# Reading an antibody interface, edit by edit

A lone tryptophan sits on a strand of our target, a sequence from a Methanosarcina subtilisin-like serine protease. It shares the binding site with hydrophobic side chains, charged residues and exposed backbone. What should an antibody Fv offer such a surface?

Target sequence: MAKSVIVELRAPANFSMQEALDSDVAKLPGFKIDPECGPVPVSPSKETVKNLEIENEKVFLIRGTVEEEKEEELKRLPDVLKVWNDTQIEPF

Starting Fv: VH: QITLKESGPTLVKPTQTLTLTCTFSGFPFSDDTQSISWIRQPPGKALEWLASIWSDDTKFNNPSLKSRLTVTKDTSKNQVVLTMTNMDPVDTATYYCARIIFTIDLGPTDEIWGQGTLVTVSS VL: DIQMTQSPSSLSTSVGDRVTITCRASQDVSKWFAWYQQKPGKAPKLLIYAADKLQSGVASRFSGSGSGTDFTFTISSLQPEDVATYFCQQNLFVKMTFGQGTKLEIK

Folding the sequences together gives this model.
Amino acid sequence: MAKSVIVELRAPANFSMQEALDSDVAKLPGFKIDPECGPVPVSPSKETVKNLEIENEKVFLIRGTVEEEKEEELKRLPDVLKVWNDTQIEPF
Amino acid sequence: QITLKESGPTLVKPTQTLTLTCTFSGFPFSDDTQSISWIRQPPGKALEWLASIWSDDTKFNNPSLKSRLTVTKDTSKNQVVLTMTNMDPVDTATYYCARIIFTIDLGPTDEIWGQGTLVTVSS
Amino acid sequence: DIQMTQSPSSLSTSVGDRVTITCRASQDVSKWFAWYQQKPGKAPKLLIYAADKLQSGVASRFSGSGSGTDFTFTISSLQPEDVATYFCQQNLFVKMTFGQGTKLEIK
Repeated sequence: MAKSVIVELRAPANFSMQEALDSDVAKLPGFKIDPECGPVPVSPSKETVKNLEIENEKVFLIRGTVEEEKEEELKRLPDVLKVWNDTQIEPF
Repeated sequence: QITLKESGPTLVKPTQTLTLTCTFSGFPFSDDTQSISWIRQPPGKALEWLASIWSDDTKFNNPSLKSRLTVTKDTSKNQVVLTMTNMDPVDTATYYCARIIFTIDLGPTDEIWGQGTLVTVSS
Repeated sequence: DIQMTQSPSSLSTSVGDRVTITCRASQDVSKWFAWYQQKPGKAPKLLIYAADKLQSGVASRFSGSGSGTDFTFTISSLQPEDVATYFCQQNLFVKMTFGQGTKLEIK
């Protein structure tokens, strides 16, 4: 069973959308990125920057589906900050 | 001082294509976490998000309108252009562009809006 | 799509009164929620982000609360300059859906 998720991926400030598309998240077997929505760059919060003790980083929001048995592997990938259950189901 | 200004026709006929330009200044549109978003508001109705574009050319269109919308940017001119095909009287609205920074876990935390331009669609 | 149901649609009250506006999202949006003020002829202005955080430069009489589906906006003591239309907005995953608005007037 696959579930819709949104992944918060920490990235270096100079990362492009293409580099996010080449990330371990985007390449995880059992994860399929939403073809209608590429990785979206967003700013880290001041709280997030403080908690991570790293400055000048960005975050990508990556929408997609993950096979249920791969969900925990997705969450453990390096630089994955959070995995949200995507209650806004959109066509891919 | 960050400013945005919408420009384009104020009257279009049904079936025509609308092209609106957002001209901005006061910030380099090179920080890839910045977006320029188009939002419209029909008279007396709710705001409706249309499309967003980031400096790295990431784009996201409202799914209910995606076949009608194209957003492009010309960084050398400090412009973002919205094109909307097959206009109908229900598309009469004030059209805004806005610079929006989305911050993780917080949503939009830094927004500057243009003053808007009214576009009327009628015969 | 997520629908936003905002209540009331209009409100008339006196200077100094406490104002409460509510908004319900059709789906859980966690704290990805904002409140906007719009005065006639002007673009919307962000007041509250992340459901309960005050935007820089916004007066402290404005506040927000809630998480999930039910959200509340409060003006603790209404001032004359607060006459405006107020909108809720969900912004889960950079998509934006706005409530229909509450027109606030002074008696």

Every structure here, and every gain, loss or tie, is computed rather than measured. Numbering runs sequentially along each chain, without an antibody scheme, and the parent sequence means the best design so far.

## Candidate 1

How does a variant with heavy-chain T to R at position 33 and W to Q at position 54 stack up against the parent sequence?

Prediction: Behind it.

In the parent sequence, T33 of CDR-H1 rests against target V42 and S43, while W54 of CDR-H2 covers target V40 and P41 and hydrogen-bonds to the proline's backbone. The variant has no reliable modelled placement. Arginine may crowd the strand, or glutamine may cover it poorly.

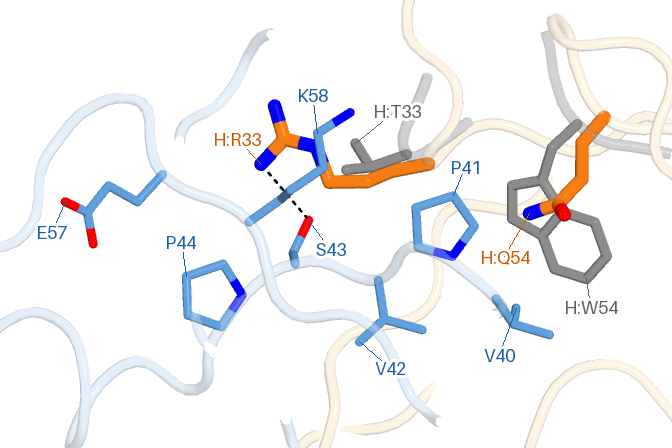
Heavy-chain T to R at position 33 and W to Q at position 54, with old side chains gray, new ones orange and target residues, including V40 to P44, blue. Here and below, any dashes link polar atoms that lie close in one sampled model; some don't hold up in repeat predictions, and the text doesn't count them.

## Candidate 2

Does heavy-chain F to M at position 102 weaken or strengthen the grip on the target?

Prediction: It weakens the modelled grip.

F102 in CDR-H3 hydrogen-bonds to target S43, backbone to backbone. Methionine could do the same, but its contacts are uncertain. Perhaps the rigid ring helps hold the loop in register.

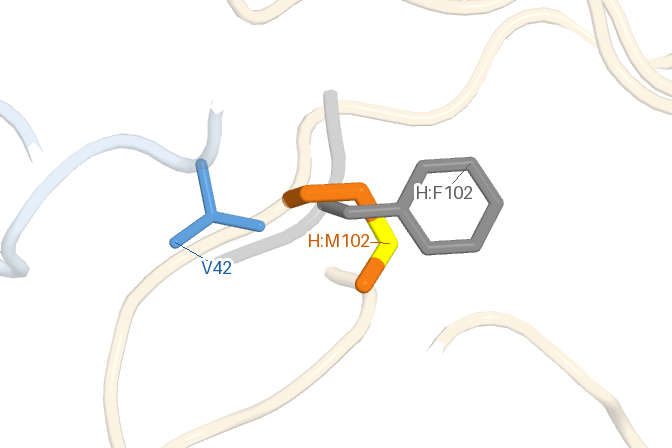
Heavy-chain F to M at position 102, beside target V42.

## Candidate 3

Should we expect heavy-chain D to G at position 105 and light-chain S to G at position 30 to leave binding intact, or change it?

Prediction: Expect a change for the worse.

D105 in CDR-H3 lies near target E8, another acid, and S30 in CDR-L1 grazes target W84. Removing repulsion sounds helpful, but glycines may loosen the loops. There is no dependable bound structure to check this against.

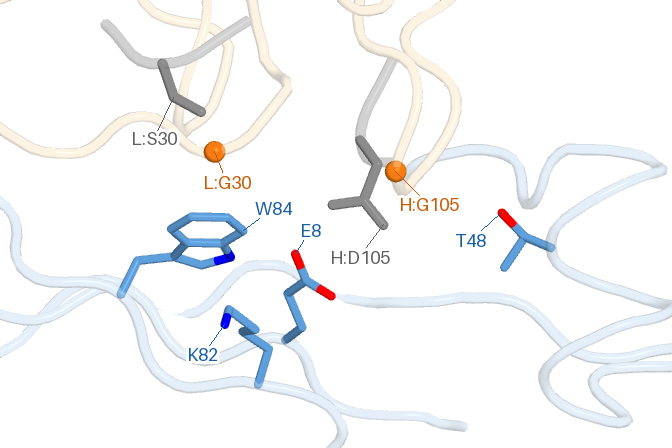
Heavy-chain D to G at position 105 and light-chain S to G at position 30, with target E8, K82 and W84.

## Candidate 4

Does a variant with heavy-chain D to L at position 105 and light-chain V to W at position 94 lose affinity?

Prediction: Yes, predicted affinity falls.

Leucine also removes the charge near target E8. Meanwhile, V94 in CDR-L3 sits against target V40, where tryptophan might be too bulky. The new arrangement is unresolved, and either edit could be responsible.

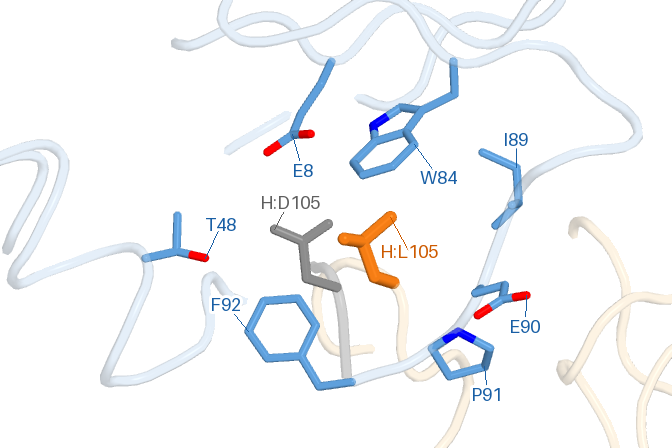
Heavy-chain D to L at position 105, with target E8, T48 and W84.

## Candidate 5

Would a variant with heavy-chain W to Y at position 54 and T to S at position 103 bind less well?

Prediction: Yes, it is expected to bind less well.

Both edits trim a contacting side chain: heavy-chain W54 lies over target V40 and P41, and T103 in CDR-H3 meets target S45. Lost packing is plausible, although no trustworthy complex emerges.

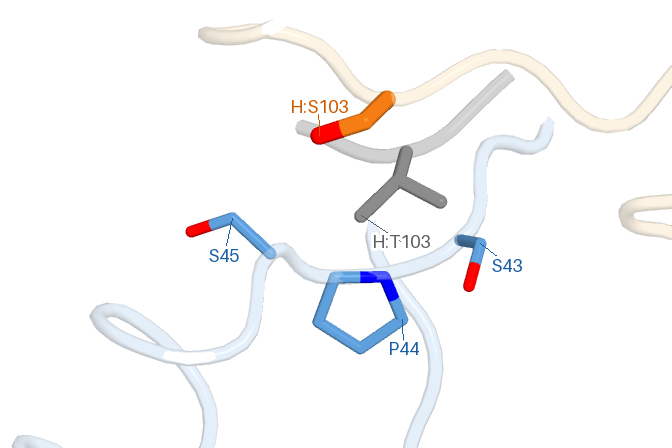
Heavy-chain T to S at position 103, with target S43, P44 and S45.

## Candidate 6

Where does heavy-chain W to Y at position 54, paired with heavy-chain L to N at position 106, land relative to the parent sequence?

Prediction: Below it.

L106 in CDR-H3 leans on target S45, and asparagine offers less nonpolar surface. Tyrosine, though aromatic, may not reproduce tryptophan's hydrogen bond to target P41. With the docking uncertain and the edits paired, we cannot assign the cost.

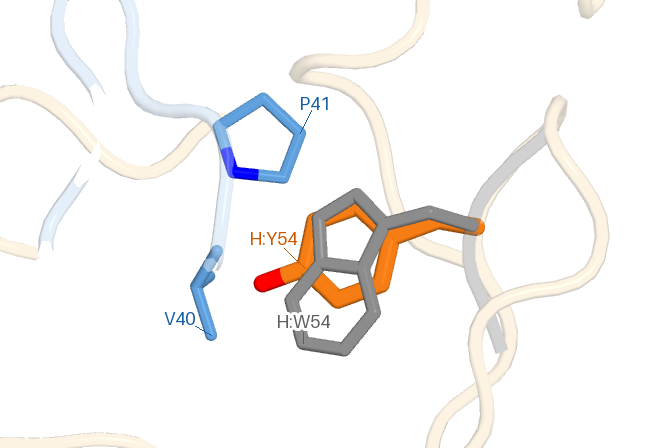
Heavy-chain W to Y at position 54, beside target V40 and P41.

## Candidate 7

How does heavy-chain D to V at position 105 compare with the parent sequence?

Prediction: It falls behind.

This isolated edit removes the like charge near target E8, yet yields no convincing placement. Aspartate may suit the loop's shape or solvent exposure well enough to outweigh the repulsion.

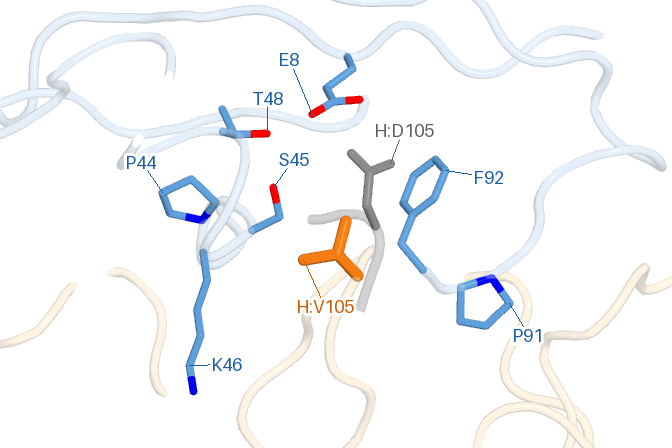
Heavy-chain D to V at position 105, with target E8 and P44 to K46.

## Candidate 8

Do heavy-chain I to F at position 100 and L to S at position 106 tighten or loosen the hold?

Prediction: They loosen the computed hold.

I100 in CDR-H3 has no consistent target contact, so a ring there might act through the antibody's own packing. Serine shortens the side chain that meets target S45. The variant's geometry is too doubtful to distinguish these explanations.

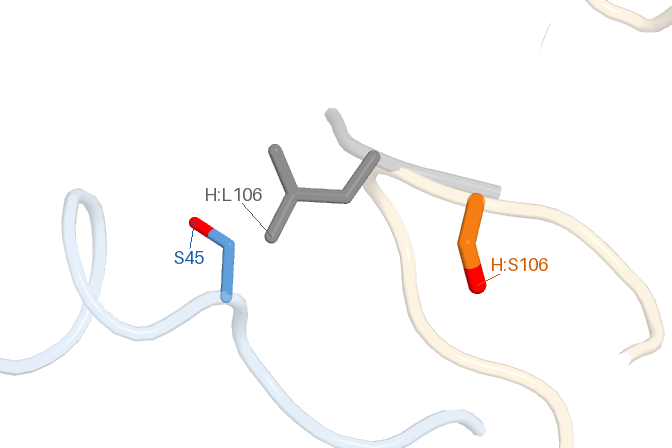
Heavy-chain L to S at position 106, beside target S45.

## Candidate 9

Should heavy-chain T to S at position 103, on its own, leave binding intact or change it?

Prediction: It changes predicted binding for the worse.

Only a methyl group is removed, yet the complex cannot be modelled with confidence. That methyl may support packing against target S45 or restrain CDR-H3. The starting Fv remains the parent sequence.

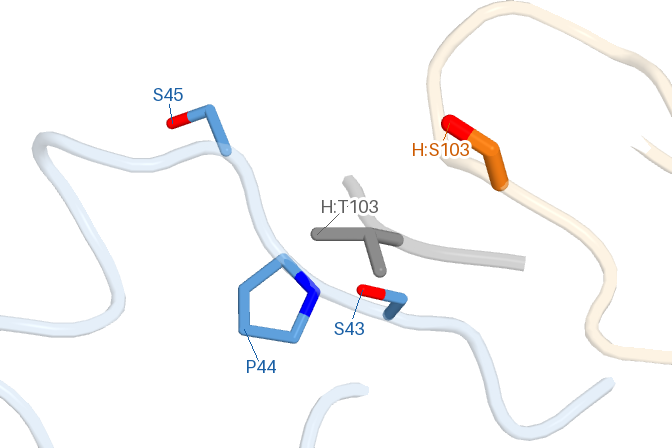
Heavy-chain T to S at position 103, alongside target S43 to S45.

## Candidate 10

Do heavy-chain T to N at position 58 and light-chain K to R at position 95 cost affinity?

Prediction: No, computed affinity is roughly preserved.

In CDR-H2, asparagine trades packing against target V40 and P41 for M17 and G38, and hydrogen-bonds to the backbone of target G38 and P39. In CDR-L3, arginine hydrogen-bonds to target Q88 but remains near the positive target R63.

Elsewhere, heavy-chain W54 loses target P41 and heavy-chain I104 loses target L61. Gains and losses may cancel, and neither edit is kept.

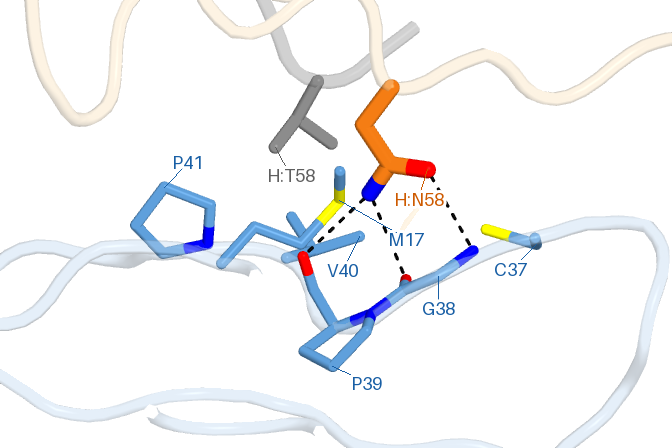
Heavy-chain T to N at position 58, with target M17 and G38 to P41.

## Candidate 11

Would a variant with heavy-chain D to T at position 31 and light-chain K to L at position 95 bind less well?

Prediction: No, it is predicted to bind better.

Leucine only brushes target R63, without lysine's positive charge. In CDR-H1, threonine just reaches target L52, whereas aspartate has no steady partner. Relief of repulsion may outweigh the packing CDR-H3 loses at target L61 and S45, though neither edit is tested alone. Both enter the parent sequence.

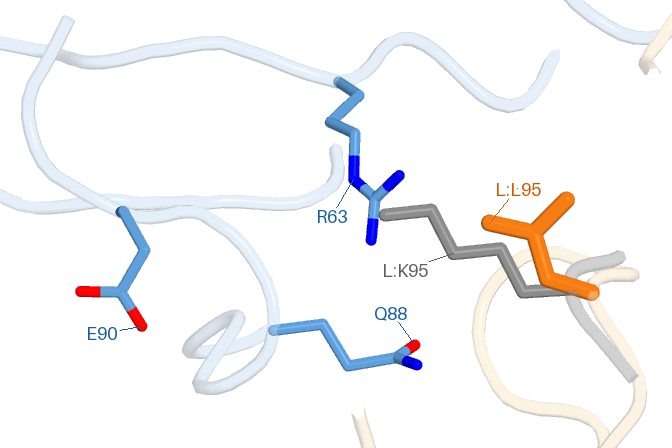
Light-chain K to L at position 95, with target R63, Q88 and E90.

## Candidate 12

Where does heavy-chain D to M at position 105 land relative to this parent sequence?

Prediction: Far below it.

Here heavy-chain D105 forms a salt bridge with target K82 while still near target E8. Methionine cannot form that bridge, and its placement is unclear. The bridge is probably only part of the story, since replacements also fare worse in the starting Fv, which lacks it.

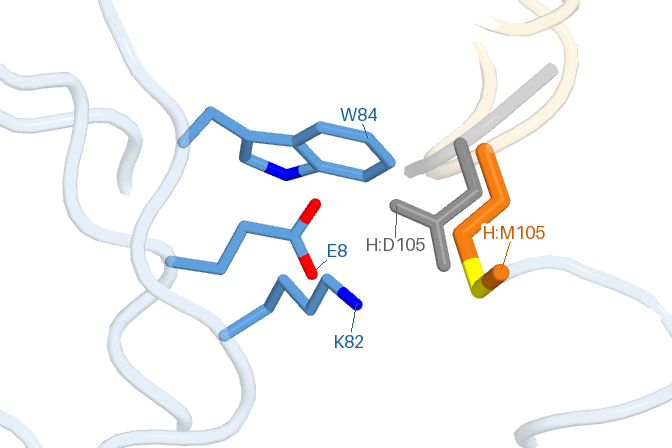
Heavy-chain D to M at position 105, with target E8, K82 and W84.

## Candidate 13

How do heavy-chain F to S at position 102 and light-chain L to K at position 92 measure up?

Prediction: Far behind the parent sequence.

Heavy-chain F102 now contacts target V42 besides bonding to S43, and L92 in CDR-L3 nestles against target I6 and Q88. Making both side chains polar plausibly sacrifices hydrophobic packing, but no credible structure shows which matters more.

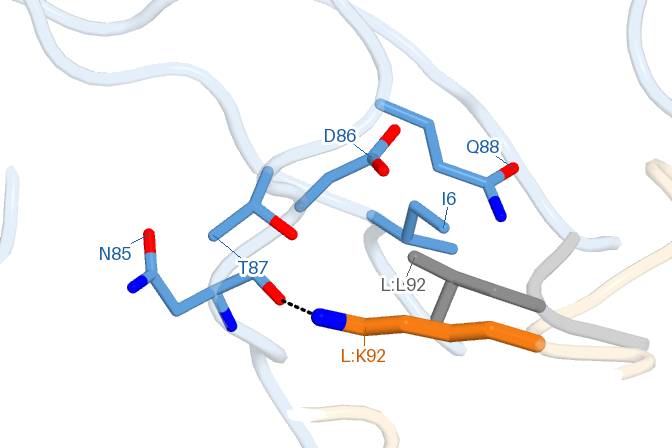
Light-chain L to K at position 92, with target I6 and N85 to Q88.

## Candidate 14

Does light-chain Q to K at position 27 weaken or strengthen the grip?

Prediction: It strengthens the modelled grip.

Either side chain at this CDR-L1 position lies against target T87. Elsewhere, heavy-chain I101 gains packing with target L52, and light-chain S30 with target W84. Lysine may suit a target loop bearing the acids D86 and E90, although no salt bridge appears. The edit is carried forward.

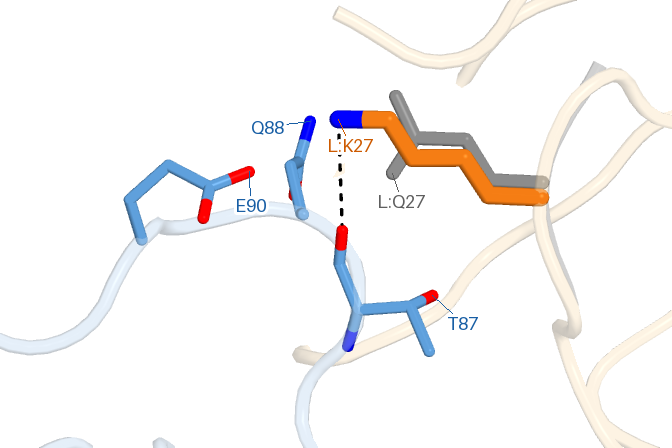
Light-chain Q to K at position 27, with target T87, Q88 and E90.

## Candidate 15

Should we expect heavy-chain F to L at position 60 to preserve binding, or alter it?

Prediction: Expect it to stay essentially intact.

Both residues cover target C37 and V40 from CDR-H2, suggesting that this patch needs hydrophobic contact more than a ring. Other contacts shift in both directions. The parent sequence keeps phenylalanine.

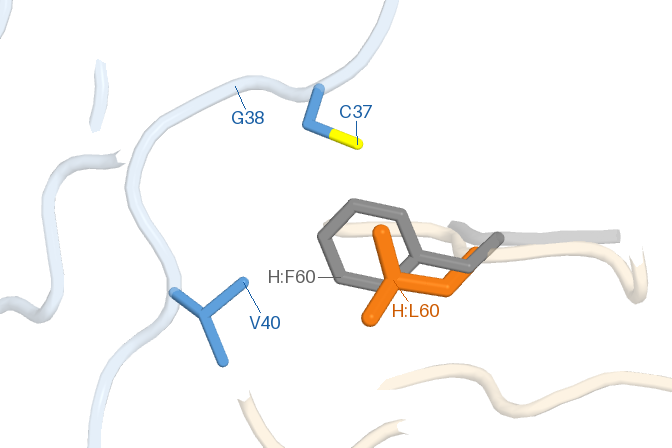
Heavy-chain F to L at position 60, with target C37, G38 and V40.

## Candidate 16

Does a variant with light-chain Q to D at position 55 and L to Y at position 92 lose affinity?

Prediction: Yes, predicted affinity drops.

In CDR-L2, aspartate turns a glancing contact with target K46 into a salt bridge. Tyrosine keeps target I6, adds W84 and Q88, and hydrogen-bonds to target D86 and the T87 backbone.

These gains do not explain the result. Burying polar groups may be costly, as may the packing that heavy-chain D105 and light-chain S30 lose at target W84. Neither edit is kept.

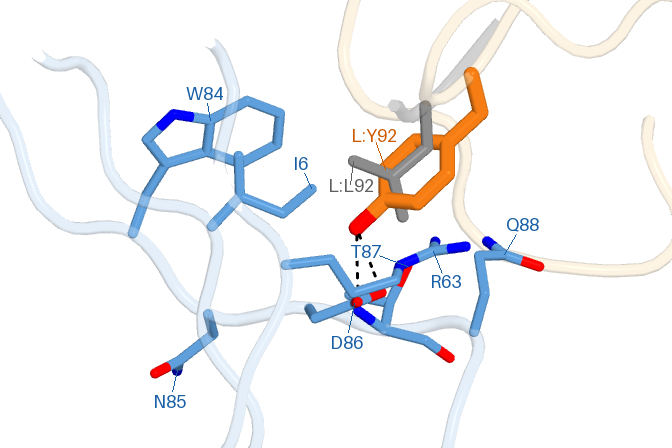
Light-chain L to Y at position 92, with target I6 and W84 to Q88.

## Candidate 17

Would heavy-chain I to V at position 104 and light-chain K to N at position 31 make a poorer binder?

Prediction: No, the computed binding improves.

Valine in CDR-H3 retains isoleucine's contacts with target E8, P44 and V59, and its backbone bond to target S43. Asparagine in CDR-L1 skims target W84, whereas lysine has no stable contact. Heavy-chain L106 gains target K46 and light-chain L92 gains target D86, so the interface may settle more comfortably. The edits share the credit, and both are kept.

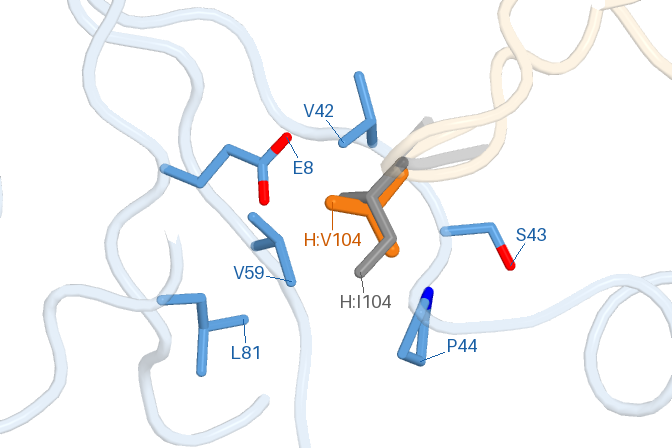
Heavy-chain I to V at position 104, with target E8, S43, P44 and V59.

## Candidate 18

Where does a variant with heavy-chain I to E at position 101 and light-chain N to K at position 31 land?

Prediction: Below the parent sequence.

In CDR-H3, glutamate exchanges packing against target V49 for a hydrogen bond to target S43, and the restored lysine rests on target W84. Despite other new polar contacts, heavy-chain L106 and D110 lose target K46 and V49, respectively. Reduced coverage of that helix may explain the decline, though the lysine could contribute. Both edits are dropped.

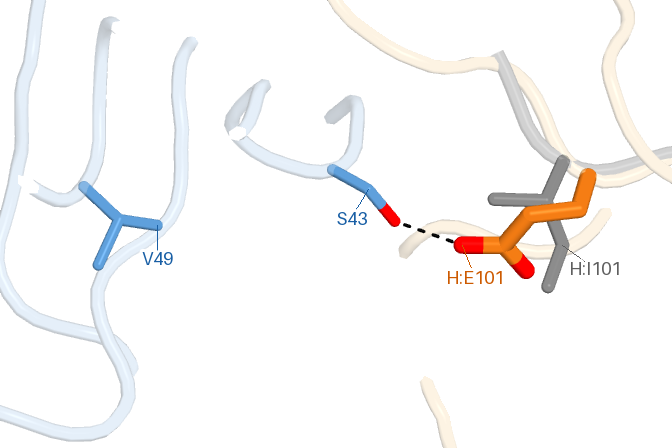
Heavy-chain I to E at position 101, with target S43 and V49.

## What does this target want?

Candidate 17 is the best overall, with predicted binding far better than the start's. Its heavy-chain edits are D to T at position 31 and I to V at position 104. Its light-chain edits are Q to K at position 27, K to N at position 31 and K to L at position 95.

Final Fv: VH: QITLKESGPTLVKPTQTLTLTCTFSGFPFSTDTQSISWIRQPPGKALEWLASIWSDDTKFNNPSLKSRLTVTKDTSKNQVVLTMTNMDPVDTATYYCARIIFTVDLGPTDEIWGQGTLVTVSS VL: DIQMTQSPSSLSTSVGDRVTITCRASKDVSNWFAWYQQKPGKAPKLLIYAADKLQSGVASRFSGSGSGTDFTFTISSLQPEDVATYFCQQNLFVLMTFGQGTKLEIK

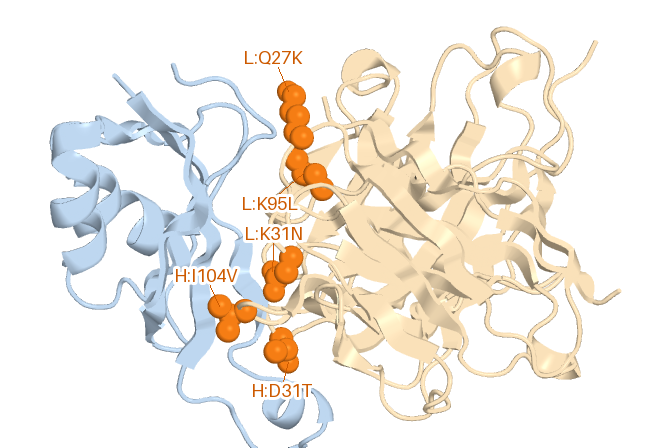
The whole final complex, with the target pale blue, the binder pale orange and side chains that differ from the start as orange spheres.

The predictions favor a CDR-H3 that pairs its backbone with target S43, using an aromatic residue at heavy-chain 102, threonine at 103 and a compact hydrophobe at 104. Nonpolar heavy-chain 101 and 106 cover the neighboring helix. Heavy-chain T33 and W54 cover the target strand around P41, while heavy-chain 60 accepts phenylalanine or leucine.

The favored light chain sets hydrophobic residues at 92 to 94 against target I6 and V40, and lysine at 27 beside target T87. Neutral residues at light-chain 31 and 95 also appear preferable, on the evidence of paired edits.

The predictions argue against trimming heavy-chain T103, making the hydrophobic contacts polar, or replacing heavy-chain D105 with a nonpolar residue merely because another acid is nearby. Nor do they reliably reward extra hydrogen bonds when existing packing is lost.